User: The target is the bacterial small ribosomal subunit protein bS6: MRPYELMVLIHPDTEEVKAQVDEISEVIKGLGGEFLKADIWGKRRLAYPVNKQIEGYYALLDFNLEPSKVSEIDRLLKLRDRVLRHLIVRLDEE

The starting binder is a nanobody: QVQLVETGGGLVQPGGSLRLSCTASGFTVRYSTMTWYRQAPGKQRELVAVILAPGDDTNYTDSVRGRFTISRDNTKNMVYLQMNSLKPEDTAVYYCNVRRYNSWGQGTQVTVSS

Predicted complex (target, then binder):
């Protein structure tokens, strides 16, 4: 397994942001990953519009996962309506 | 062994500028989400700025947006906070933080006073 950080930008109209983040953590676990923590930074103004939104909730999730499973997280996150954008970064690259 | 050292604080007049530096060791800034926090006397520590890895996506608390700029130099393994148009309410100890390791430096004092 390798260490990853996932940033998700969640639609500003979302009523249960923590529930969305919890569901994403369960996707990670379902792929055999080790979920470590999530931070929800609240609703933030965006530097530029994303899907016509000027605000969004930032959430950051830390986890360990097999590198071969990362593309599946990317695919599954693209299917989630409330996720405006995501970015996955491998933390041990040098 | 994760270590962060903030420098560049000082006394400055309102409207002035300072550039804070954060020297990182024990991890690679390029692949880490880095943040600046500040703590004024008697207040809780608050988020000031964030730069996401490995892109240059940044975000700021509203009170500093347009005045402060977070950046990094991956070659030097450093993070910067350029502070322009400083106001007395910016007076605080400023901390660099790496989120993954929840590691903090000792901080650097910024005082904005006439």
């Amino acid at each position: 397994m390798r260490p990853y950080e996932l940033m998700v930008l969640i639609h500003p109209d979302t009523e249960e942001v923590k529930a969305q983040v919890d569901e994403i953590s369960e996707v990670i676990k379902g792929l055999g990953g080790e979920f470590l923590k999530a931070d929800i930074w609240g609703k933030r103004r965006l530097a530029y519009p994303v899907n016509k939104q000027i605000e969004g909730y930032y959430a950051l999730l830390d986890f360990n996962l097999e590198p071969s499973k990362v593309s599946e997280i990317d695919r599954l996150l693209k299917l989630r309506d409330r996720v405006l954008r995501h970015l996955i970064v491998r933390l041990d690259e040098e | 062994q994760v270590q962060l050292v903030e420098t560049g604080g000082g006394l400055v007049q309102p409207g002035g500028s300072l550039r804070l530096s954060c020297t990182a060791s024990g991890f690679t800034v390029r692949y880490s989400t880095m943040t600046w926090y500040r703590q004024a006397p008697g207040k809780q520590r608050e988020l000031v700025a964030v730069i996401l890895a490995p892109g240059d996506d940044t975000n700021y608390t509203d009170s500093v947006r347009g005045r402060f700029t977070i950046s990094r130099d991956n070659t030097k393994n450093m993070v910067y906070l350029q502070m322009n148009s400083l106001k007395p309410e910016d007076t605080a100890v400023y901390y660099c933080n790496v989120r993954r390791y929840n590691s903090w430096g000792q901080g650097t004092q910024v005082t904005v006073s006439s």

Where do they meet?

Advisor: The binder sits on the target's strands, where W41, M7 and L60 form a hydrophobic patch beside the charged E5, K37, D39 and D62. It also reaches the target's acidic tail at E93 and E94. Structures and outcomes here are all predicted, with nothing measured. Numbering is sequential along each chain and follows no antibody scheme.

User: Call the best design so far the template. Imagine a round with T to N at position 35, R to G at position 99 and R to Y at position 100. How does affinity compare?

Advisor: Predicted affinity is lower. In the template, CDR1's T35 rests on target W41. In CDR3, R99 forms salt bridges with target E5, D39 and D62, while R100 contacts target N64 and L91. The variant cannot be placed reliably, and no single change can be blamed.

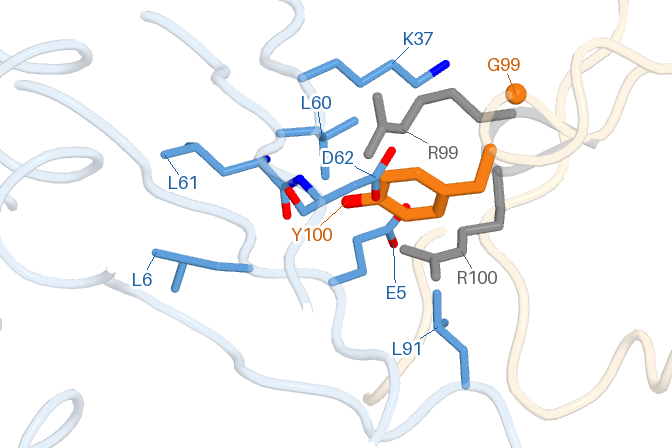
R to G at position 99 and R to Y at position 100 are laid onto the template's pose near target E5, D62 and L91, with old side chains gray, new ones orange and target residues blue. The close-ups each come from a single predicted structure, whose polar contacts are dashed; some don't hold up in repeat predictions, and the text doesn't count them.

User: Is binding up, down or flat after R to I at position 100?

Advisor: Down, in the prediction. Binder R100 hydrogen-bonds to target N64 and lies against target L91. The variant's pose is uncertain, but isoleucine's side chain cannot make that bond, which may explain the loss.

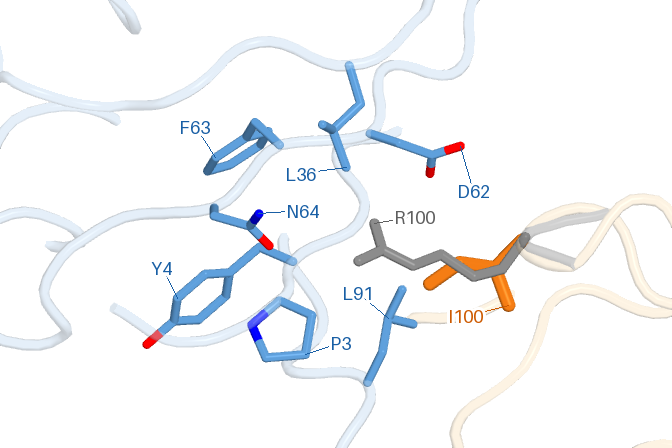
R to I at position 100 is laid onto the template's pose near target N64 and L91.

User: What does R to S at position 99 do?

Advisor: It enhances predicted binding and gives a new template. Serine gives up arginine's salt bridges but keeps the backbone hydrogen bond to target K37. Binder T33 now packs against target L60, binder L47 meets target W41, and binder R100 bonds to target F63's backbone. Removing a bulky positive side chain beside target K37 may let the surfaces settle together.

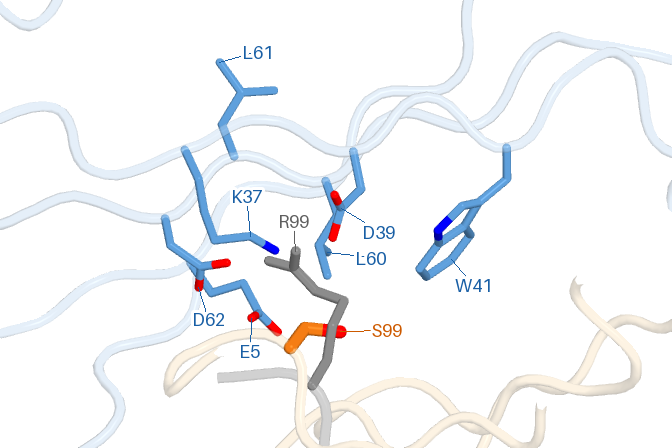
R to S at position 99 is shown with target E5, K37, D39 and D62.

User: Does A to G at position 53 raise, lower or preserve binding?

Advisor: It is predicted to raise it, and the change is kept. This CDR2 alanine only grazes target L87 and V89, and glycine has no lasting contact, so the contacts do not explain the gain.

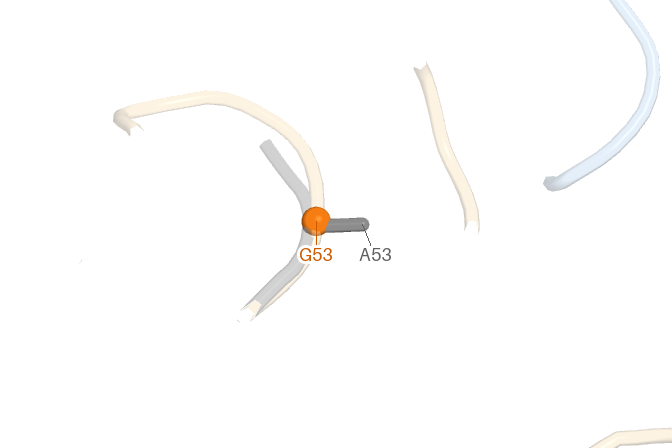
A to G at position 53 is shown with no target residue close enough to draw.

User: Is the variant with P to W at position 54 a stronger binder?

Advisor: No, it is predicted to be weaker. Both residues lean on target V89 from CDR2, so that contact does not distinguish them. Proline may help by holding the loop's shape.

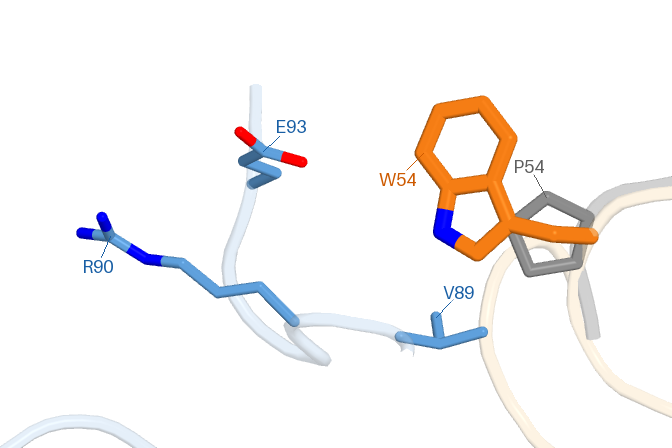
P to W at position 54 is shown with target V89, R90 and E93.

User: Suppose the only change is D to E at position 57. How does affinity compare?

Advisor: Modelled affinity is higher, and this becomes the template. The CDR2 residue keeps its salt bridge with target R85 and adds a hydrogen bond to target Y58, plausibly through glutamate's longer reach. The binder's own D62 also gains a salt bridge with target R45.

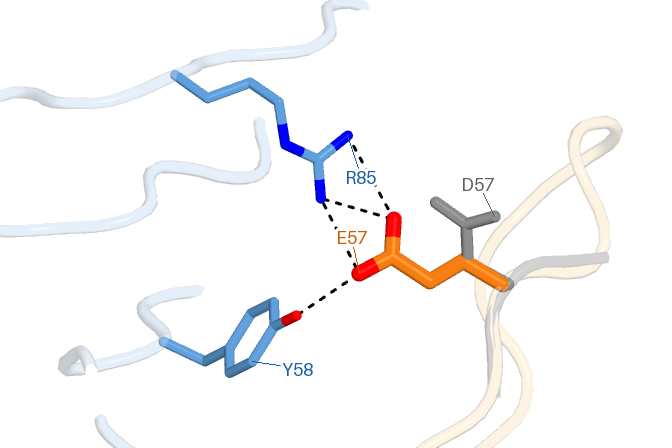
D to E at position 57 is shown with target Y58 and R85.

User: Up, down or flat after R to Y at position 30?

Advisor: Predicted binding goes down. Neither residue holds a steady target contact from this CDR1 position, so the cause is unclear. A positive charge may suit the nearby acidic tail.

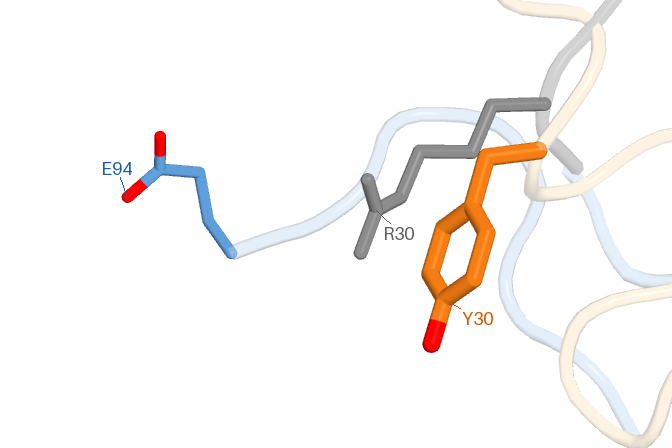
R to Y at position 30 is shown with target E94.

User: Explain the effect of E to L at position 57.

Advisor: It impairs modelled binding. Leucine loses the bonds to target R85 and Y58 and merely brushes target M7. Together with the aspartate comparison, this suggests that both negative charge and reach matter here.

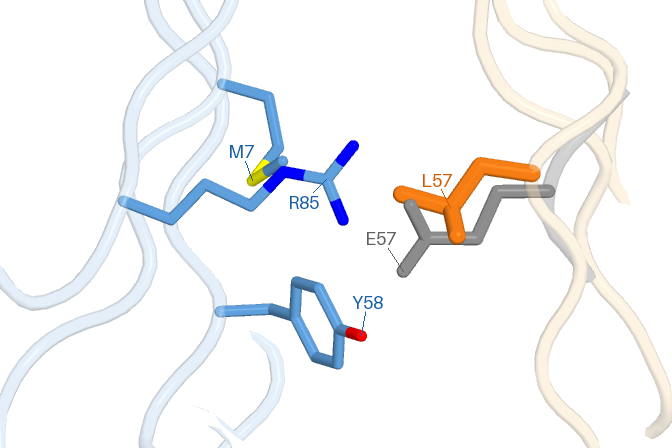
E to L at position 57 is shown with target M7, Y58 and R85.

User: Does S to E at position 99 raise, lower or preserve binding?

Advisor: It lowers predicted binding sharply. The template's S99 makes a backbone hydrogen bond to target K37, whereas the variant has no dependable pose. Glutamate would sit near target E5, D39 and D62, so charge repulsion is a likely cause.

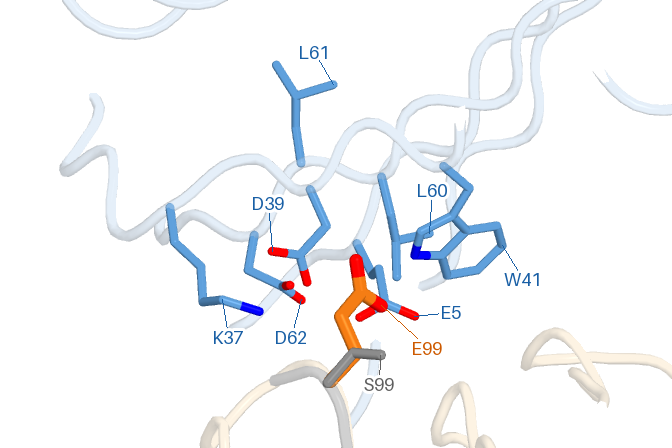
S to E at position 99 is laid onto the template's pose near target E5, K37, D39 and D62.

User: Does S to G at position 99 make a stronger binder?

Advisor: No, a weaker one is expected. The backbone bond to target K37 survives, so the contacts offer no clear reason. Serine may strike a balance, being smaller than arginine, uncharged unlike glutamate, and less flexible than glycine.

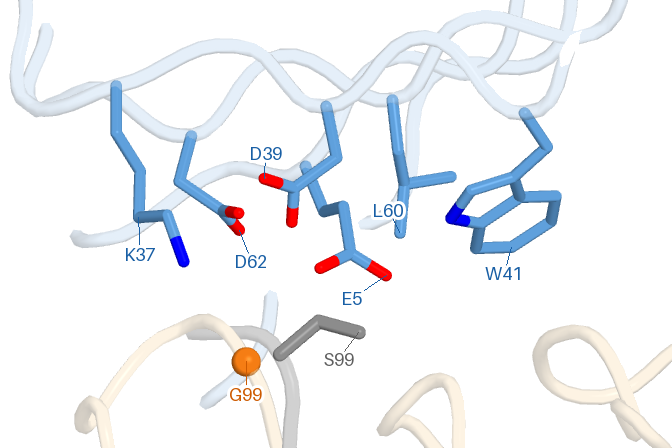
S to G at position 99 is shown with target K37, D39 and D62.

User: Imagine the template with only L to Y at position 52. How does affinity compare?

Advisor: Computed affinity is far lower. In CDR2, L52 nestles against target M7 and W41. No trustworthy pose emerges with tyrosine, whose rigid ring and hydroxyl may fit this hydrophobic patch poorly.

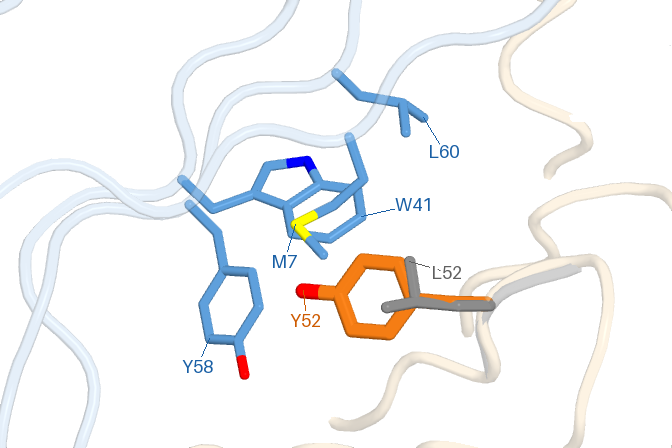
L to Y at position 52 is laid onto the template's pose near target M7, W41, Y58 and L60.

User: Up, down or flat after T to E at position 33?

Advisor: Far down, by prediction. CDR1's T33 hydrogen-bonds to target E5 through both backbone and side chain, and touches target W41 and L60. The variant's placement is unresolved, but an acid facing target E5 would probably be repelled.

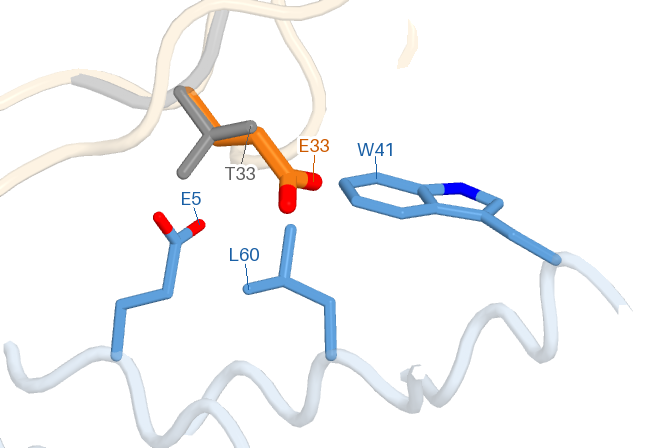
T to E at position 33 is laid onto the template's pose near target E5, W41 and L60.

User: What happens in a round combining T to S at position 28, L to M at position 52 and D to N at position 56?

Advisor: Predicted binding is enhanced, and all three enter the template. Binder M52 packs against target W41 and Y58, where leucine meets M7 and W41. Binder positions 28 and 56 have no steady contact before or after, and binder D62 loses its salt bridge with target R45. Flexible methionine may fit where tyrosine cannot, but this round isolates none of the changes.

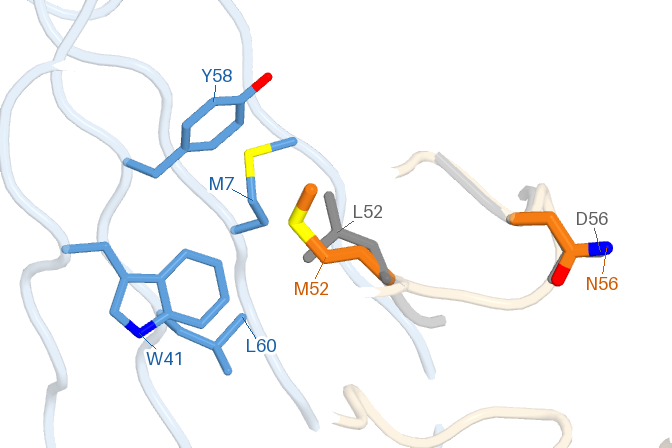
L to M at position 52 and D to N at position 56 are shown with target M7, W41 and Y58.

User: Does Y to R at position 31 raise, lower or preserve binding?

Advisor: It raises computed binding and is carried forward. The CDR1 tyrosine lies along target V89, L91, E93 and E94, bonding to E93's backbone. Arginine keeps the packing except on E94, bonds to target R90's backbone instead, and forms a salt bridge with target E93. Its long stem and positive tip seem suited to this partly hydrophobic, partly acidic stretch. Binder S99 also gains a hydrogen bond to target D62.

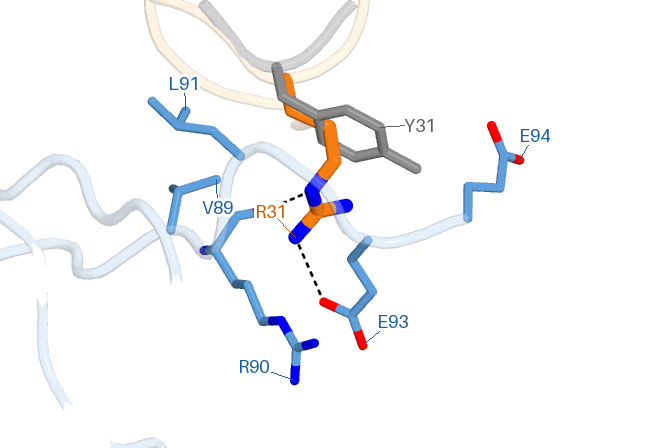
Y to R at position 31 is shown with target V89, R90, L91, E93 and E94.

User: Is the binder stronger with T to N at position 33?

Advisor: No, it is predicted to be much weaker. Asparagine retains a hydrogen bond to target E5 and contact with L60, but loses the backbone bond and the packing against target W41. Binder R31 lets go of target L91, and binder S99 of target D62, although binder R100 gains a bond to target Y4's backbone. Since glutamate also fares badly, threonine's compact, branched shape probably matters.

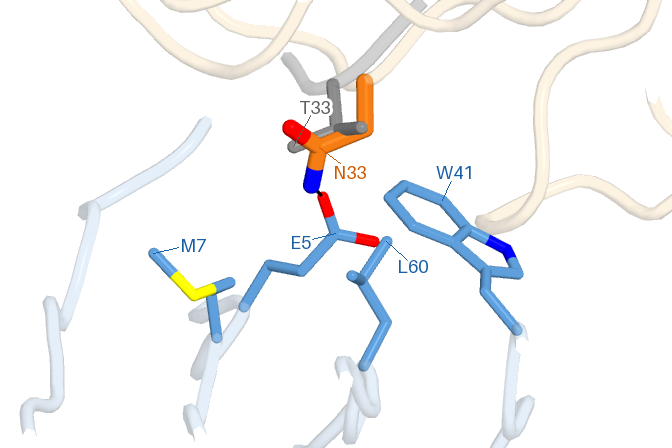
T to N at position 33 is shown with target E5, M7, W41 and L60.

User: Imagine changing only N to S at position 102. How does affinity compare?

Advisor: Predicted affinity is roughly unchanged, so the template stays. The CDR3 asparagine skims target K37, while serine hydrogen-bonds to it. A new bond need not help, perhaps because it replaces bonds to water.

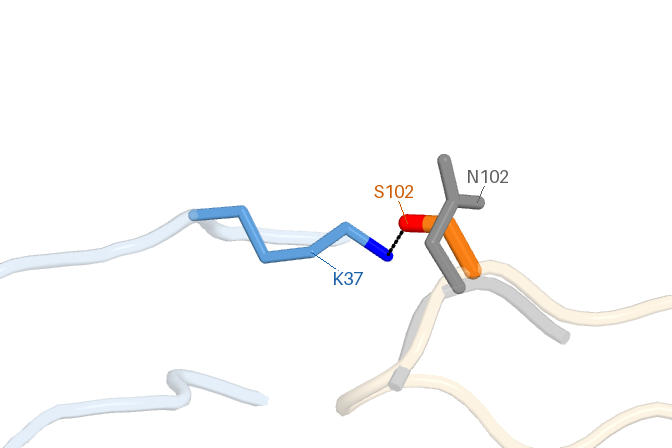
N to S at position 102 is shown with target K37.

User: Which design is best overall?

Advisor: The one carrying S28, R31, M52, G53, N56, E57 and S99. It is predicted to bind far better than the start, with a confidently modelled interface. Its sequence is: QVQLVETGGGLVQPGGSLRLSCTASGFSVRRSTMTWYRQAPGKQRELVAVIMGPGNETNYTDSVRGRFTISRDNTKNMVYLQMNSLKPEDTAVYYCNVSRYNSWGQGTQVTVSS

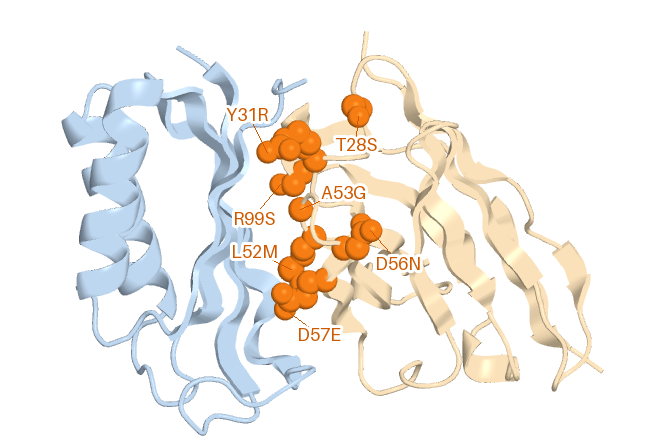
The whole final complex shows the target in pale blue and the binder in pale orange, with side chains that differ from the start as orange spheres.

User: What does this target want from a binder?

Advisor: The predictions favor threonine at binder position 33, bonding to target E5 while joining binder L47, V50 and a flexible hydrophobic residue at 52 around target W41. They favor complementary charges nearby, with binder E57 facing target R85, and binder R30 and R31 facing target E94 and E93. In CDR3, they prefer a small polar serine at 99 beside target K37 and D62, and a long arginine at 100 reaching target F63 and N64. In CDR2, they prefer G53 and P54, possibly for loop shape.

On the binder, they weigh most heavily against glutamate at 33 or 99, asparagine at 33 and tyrosine at 52. They also disfavor trading the charged residues at 30, 57 or 100 for the hydrophobic or aromatic ones tried.